A tryptophan on a helix marks this site, with a cysteine and an aspartate about a turn away and an arginine on a nearby loop. The target is an oxidoreductase FAD/NAD(P)-binding domain-containing protein from ticks (Ixodoidea), and the binder is a 71-residue helical miniprotein. Every structure and binding outcome here is a computed prediction, with no assay behind it.

Target sequence: MPPDGVPAIMVGPGTGCAPFCGIIQDRAQRGINRNLLFFGCRSAKNDFFFEKEWTQLGANGLLDLVTAFSRDQDHKIYVQHQIAEHEDKVWQLLCDGGVLYIAGNAKDMVPSVRDAFKAVVKKSGSLTDENAEELLKNLEKSRRLQIEAWY

Starting binder: RRRVRKQAEVMFANLPAPDPSEMEPREKLRDEVDRLIKENPGMDEDELIERIKKVFEEYLEEIEELRKENQ

The binder's first helix lies against target W91 and C95, the following loop passes R144, and the second helix reaches D96. Each candidate is built on the baseline, the best design so far, and compared with it.

## Candidate 1

The edits are K6R, A17P, P18I and R26F. Binder K6 touches target S124 and hydrogen-bonds to its backbone, A17 rests on R144, P18 on V6, and R26 hydrogen-bonds to the C95 backbone.

I'd call this set a predicted winner for binding, and it becomes the baseline. R6 lies along target G125 and S126, hydrogen-bonding to the latter. P17 meets S142 as well as R144, I18 only brushes the target, and F26 lies against D96. Binder N14 and P20 pick up target L135 and P3, while both R26 and R30 give up their bonds to the C95 backbone. Broader packing and a proline-stiffened loop may explain the gain, though no edit can be credited alone.

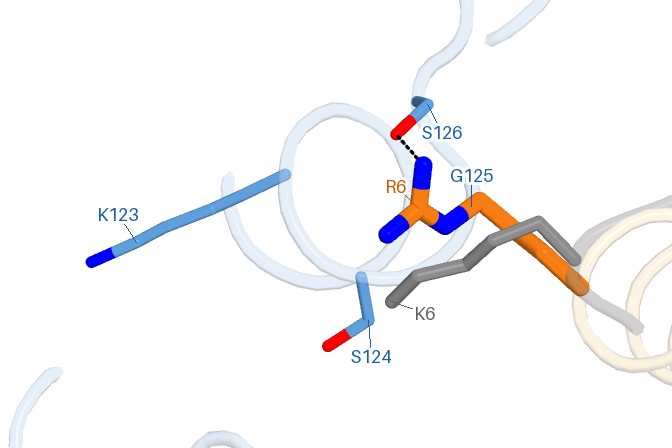
K6R beside target S124, G125 and S126, with the old side chain gray, the new one orange and target residues blue. These views use one predicted model apiece and draw its polar contacts as dashes; only those that persist from model to model count as bonds in the text.

## Candidate 2

The edits are R6H, E9R, F12L and R30Y. Binder R6 holds target S126, E9 hydrogen-bonds to W91, F12 touches C95, and R30 forms a salt bridge with D96 near the target's like-charged R34.

With these edits, predicted binding goes down sharply. The model cannot place the binder reliably, so there are no new contacts to read. Disturbing several polar anchors at once is a plausible cause.

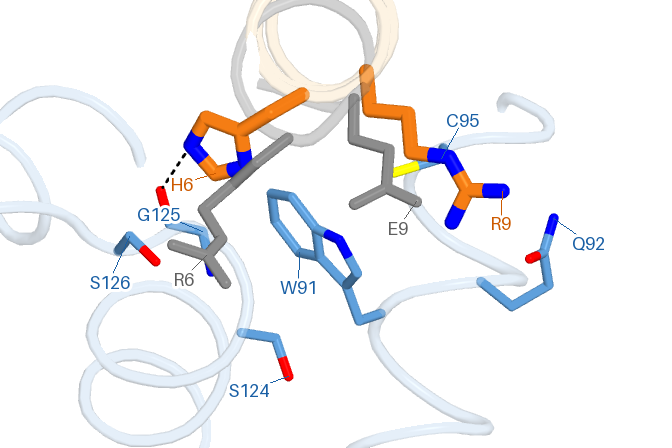
R6H and E9R near target W91, C95 and S126.

## Candidate 3

The edits are A13V and R30K. Binder A13 touches target W91 and bonds through its backbone to R144, while R30 pairs with D96 close to target R34.

Against the baseline, this pair is predicted to bind more strongly, and both edits carry forward. V13 keeps the alanine's contacts and adds target L94, C95 and L135, probably filling hydrophobic space that a methyl group leaves open. K30 retains the salt bridge without the close approach to R34, and the binder's F12 backbone gains a bond to R144. Either edit could be responsible.

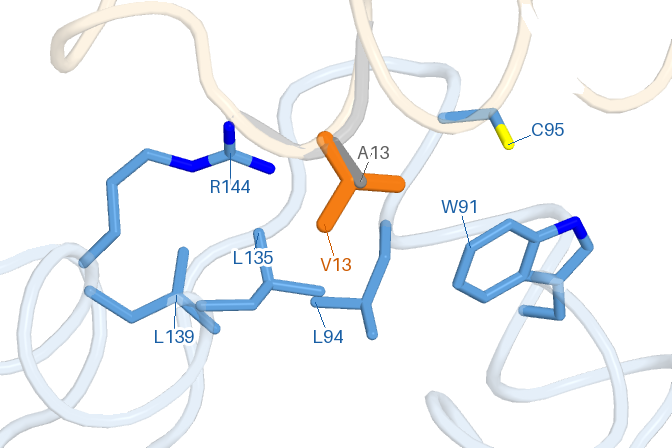
A13V among target W91, L94, C95 and L135.

## Candidate 4

The edits are E9V, F12Y, L15Q and F26L. Binder E9 sits on target W91 and C95, F12 touches C95, the F12 and L15 backbones bond to R144, and F26 covers D96.

The set appears to impair predicted binding severely, and no dependable pose emerges. Valine cannot accept a hydrogen bond from the W91 indole as glutamate can, which may contribute.

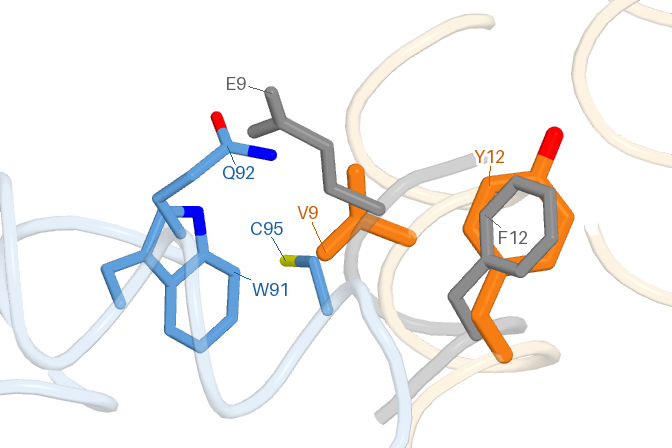
E9V and F12Y beside target W91, Q92 and C95.

## Candidate 5

The edits are I18P, E45D, E57D and L66I. Binder I18 grazes target P3, V6, D96 and G97. The others sit on the third helix, without lasting target contact.

For this variant, computed binding strength shrinks greatly. P18 settles on target V6, binder N14 leaves L135, and the third helix stays clear of the target. These shifts hardly explain so large a drop. Proline may constrain the loop awkwardly, or aspartate and isoleucine, poorer helix formers than the residues they replace, may weaken the fold.

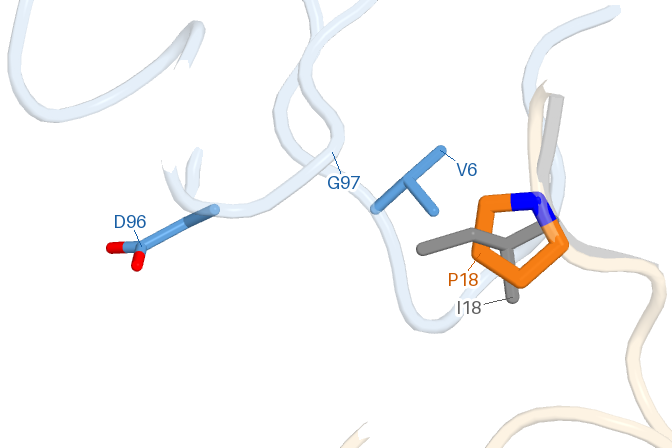
I18P near target V6, D96 and G97.

## Candidate 6

The edits are E9D and L15F. Binder E9 hydrogen-bonds to target W91, and L15 meets R144 through its backbone.

I'd call the pair a heavy predicted loser, with no trustworthy placement on the target. Aspartate keeps the charge but is a methylene shorter and may not reach W91. A bulkier residue at 15 could equally disturb the loop.

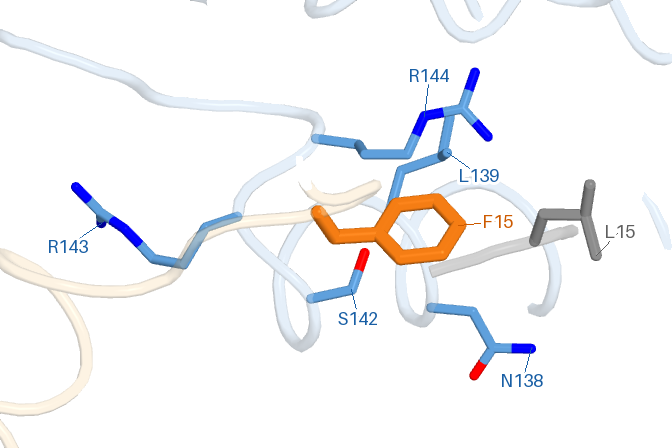
L15F laid onto the baseline pose, near target L139, S142 and R144.

## Candidate 7

The edits are I37M and R51I, on the binder's second and third helices. Neither original residue keeps in contact with the target.

With these applied, predicted binding stays about flat, and the baseline stands. The replacements also stay off the interface, which probably explains why they matter so little.

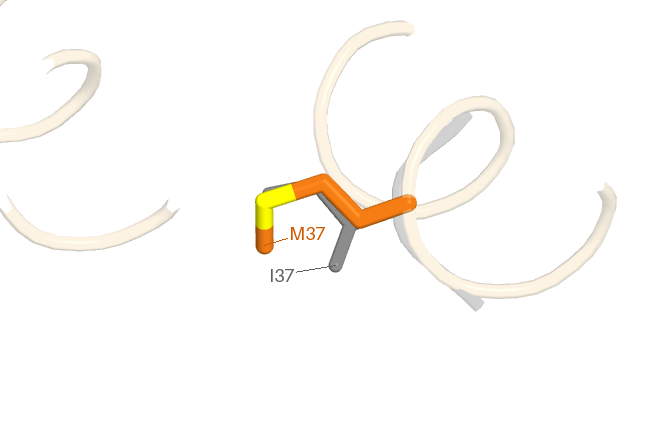
I37M, with no target residue close enough to draw.

## Candidate 8

The edits are L15M, I18F, P20V and F26R. Binder L15 bonds to target R144, I18 skims the area around V6, P20 rests on P3, and F26 on D96.

Compared with the baseline, modelled binding is far weaker. M15 keeps the backbone bond, F18 leans on target V6, V20 only grazes D4, and R26 recovers its original bond to the C95 backbone. Binder F12 loses its bond to R144. The restored hydrogen bond seems unable to offset the changes around it.

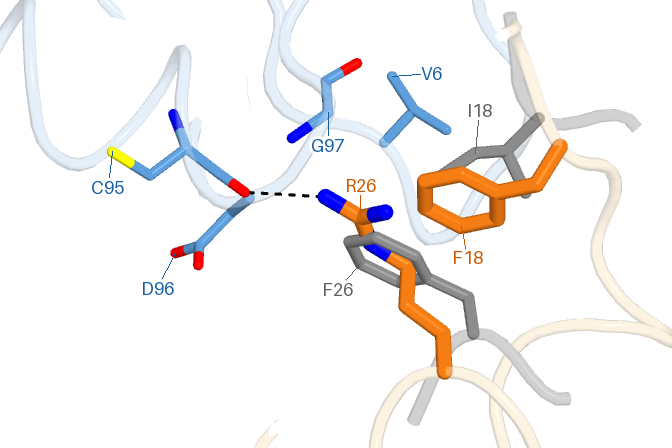
I18F and F26R near target V6, C95 and D96.

## Candidate 9

The edits are P20E and V55A. Binder P20 begins the second helix against target P3, while V55 has no persistent target contact.

The pair appears to have little effect on predicted binding and is not kept. E20 lightly touches target P3 and D4, and A55 stays away. Close packing on P3 therefore looks dispensable.

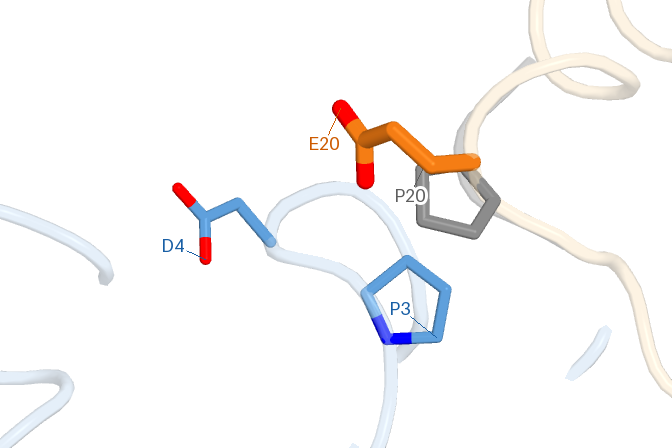
P20E beside target P3 and D4.

## Candidate 10

The edits are E9D, L15V, P17L and F26E. Binder E9 engages target W91, L15 and P17 meet R144, and F26 lies on D96.

Predicted binding strength shrinks drastically, and the pose becomes uncertain. E9D again accompanies the loss, though again with other edits. A glutamate at 26 would also face the negative charge of target D96, a likely penalty.

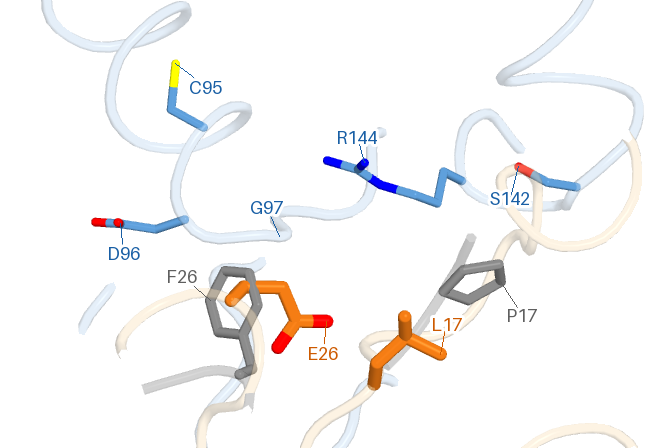
F26E and P17L laid onto the baseline pose, near target D96, S142 and R144.

## Candidate 11

The edits are E9Y, P17T, P20F and F26S. Binder E9 contacts target W91 and C95, P17 contacts S142 and R144, P20 touches P3, and F26 touches D96.

I'd call this set a predicted loser by a wide margin. Without a credible pose the cause stays open, but every replacement of E9, whatever its size or charge, has now come with the same failure.

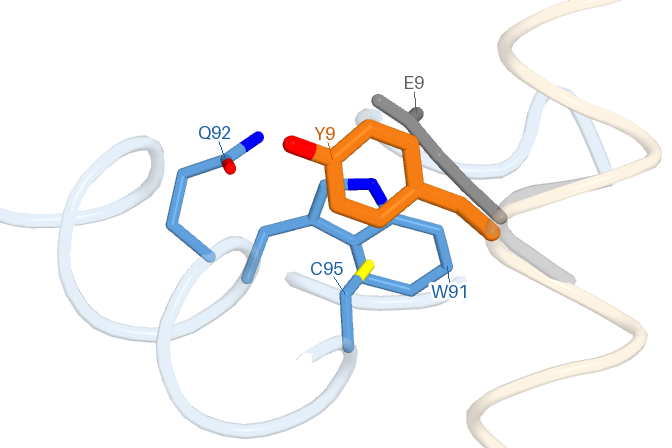
E9Y laid onto the baseline pose, beside target W91, Q92 and C95.

## Candidate 12

The edits are V13L, P17L, I18V and F26M. Binder V13 nestles among target W91, L94, C95 and L135. P17 lies on S142 and R144, I18 brushes V6 and its neighbours, and F26 meets D96.

Under these edits, computed binding goes down steeply. L13 reaches the same partners as valine, L17 trades target S142 for V99, and V18 and M26 make only glancing contact. Binder V10 loses G125 and N14 loses L135. The larger leucine at 13 may nudge the helix outward, although the other edits could matter as much.

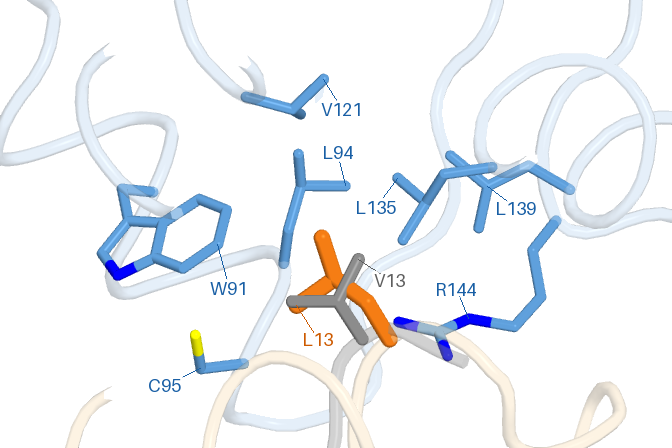
V13L among target W91, L94, C95 and L135.

## Candidate 13

The edits are V10H, L15W, P17Q and K30R. Binder V10 sits against target W91, G125 and L127, L15 and P17 meet R144, and K30 pairs with D96.

Relative to the baseline, predicted binding is much weaker. H10 gains a hydrogen bond to the target's G125 backbone and W15 keeps the bond to R144, but Q17 hardly engages, and R30 sits near target R34 without the salt bridge. Binder F12, V13 and N14 lose R144, C95 and L135 respectively, suggesting a less snugly seated helix.

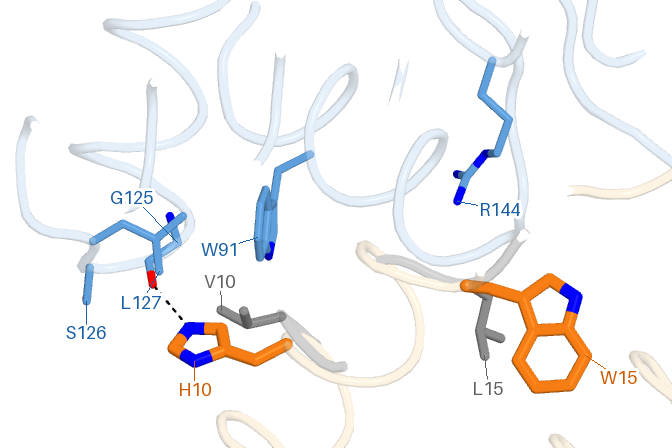
V10H and L15W near target W91, G125, L127 and R144.

## Candidate 14

The edits are F12I, P17S, M23T and F26H. Binder F12 meets target C95 and R144, P17 lies on S142 and R144, M23 on G5, and F26 on D96.

These appear to impair modelled binding badly. New hydrogen bonds do form, from binder T23 to the G5 backbone, H26 to R144 and N14 to N138. However, S17 drifts off the target, P20 leaves P3, and the backbones at 12 and 15 both release R144. The original grip on that arginine may be worth more than the polar contacts gained.

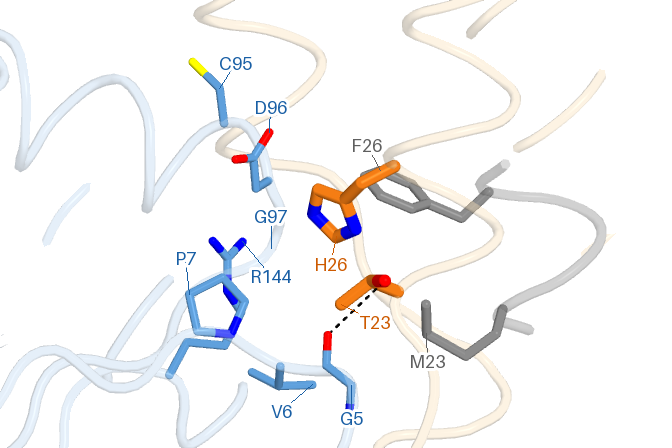
F26H and M23T near target G5, V6, D96 and R144, with the old binder laid onto the new pose.

## Candidate 15

The edits are R6N and P20Y. Binder R6 stretches along target G125 and S126, and P20 touches P3.

For this pair, expected binding strength shrinks markedly, with no convincing pose. Asparagine, like histidine earlier, may be too short to take arginine's place. Position 20 tolerates glutamate, but that does not clear a bulky tyrosine.

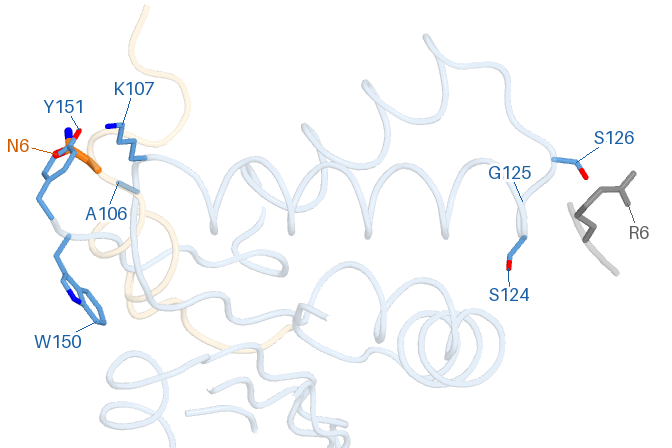
R6N laid onto the baseline pose, near target S124, G125 and S126.

## Candidate 16

The edits are L15A and I18F. The binder's L15 backbone bonds to target R144, and I18 lightly contacts P3, V6, D96 and G97.

I'd call these edits a large predicted loss. A15 keeps the backbone bond and F18 presses on target V6 and G97, but binder P17 comes away from R144. Either edit might reshape the loop enough to cause that.

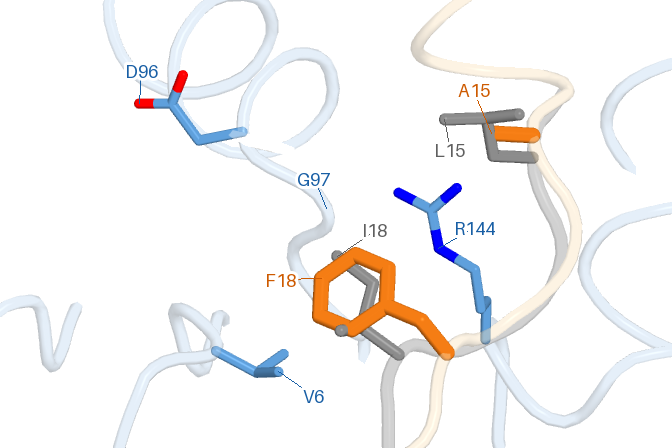
I18F and L15A near target V6, G97 and R144.

## What the target wants

The best design is candidate 3, which carries K6R, A13V, A17P, P18I, R26F and R30K. It is predicted to bind better than the starting design, with a confidently modelled interface.

Final binder: RRRVRRQAEVMFVNLPPIDPSEMEPFEKLKDEVDRLIKENPGMDEDELIERIKKVFEEYLEEIEELRKENQ

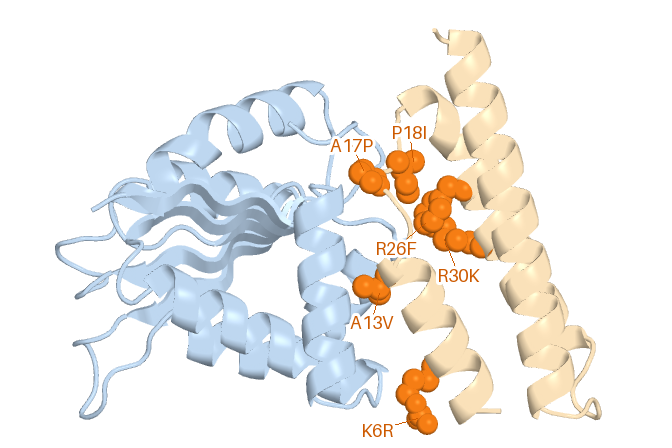
The final complex, with the target pale blue, the binder pale orange and side chains that differ from the start as orange spheres.

The predictions favor a first helix fitted closely around target W91: glutamate at binder position 9 for the hydrogen bond, compact valines at 10 and 13 for the hydrophobic surface, and F12 against C95. A long basic residue at 6, here arginine, reaches target S126.

They also favor a loop that holds target R144, with backbone bonds from binder positions 12 and 15 and a proline packed at 17. L15 and I18 seem worth keeping despite little side-chain contact, perhaps because they shape that loop. At target D96, the preferred pairing is phenylalanine at 26 and lysine at 30. Positions 20, 37, 51 and 55 tolerate at least some change.

The modelled losses argue against replacing E9, shortening residue 6, putting an acid next to target D96, or trading the hold on R144 for hydrogen bonds elsewhere. Every candidate combines edits, so these single-position preferences remain inferences.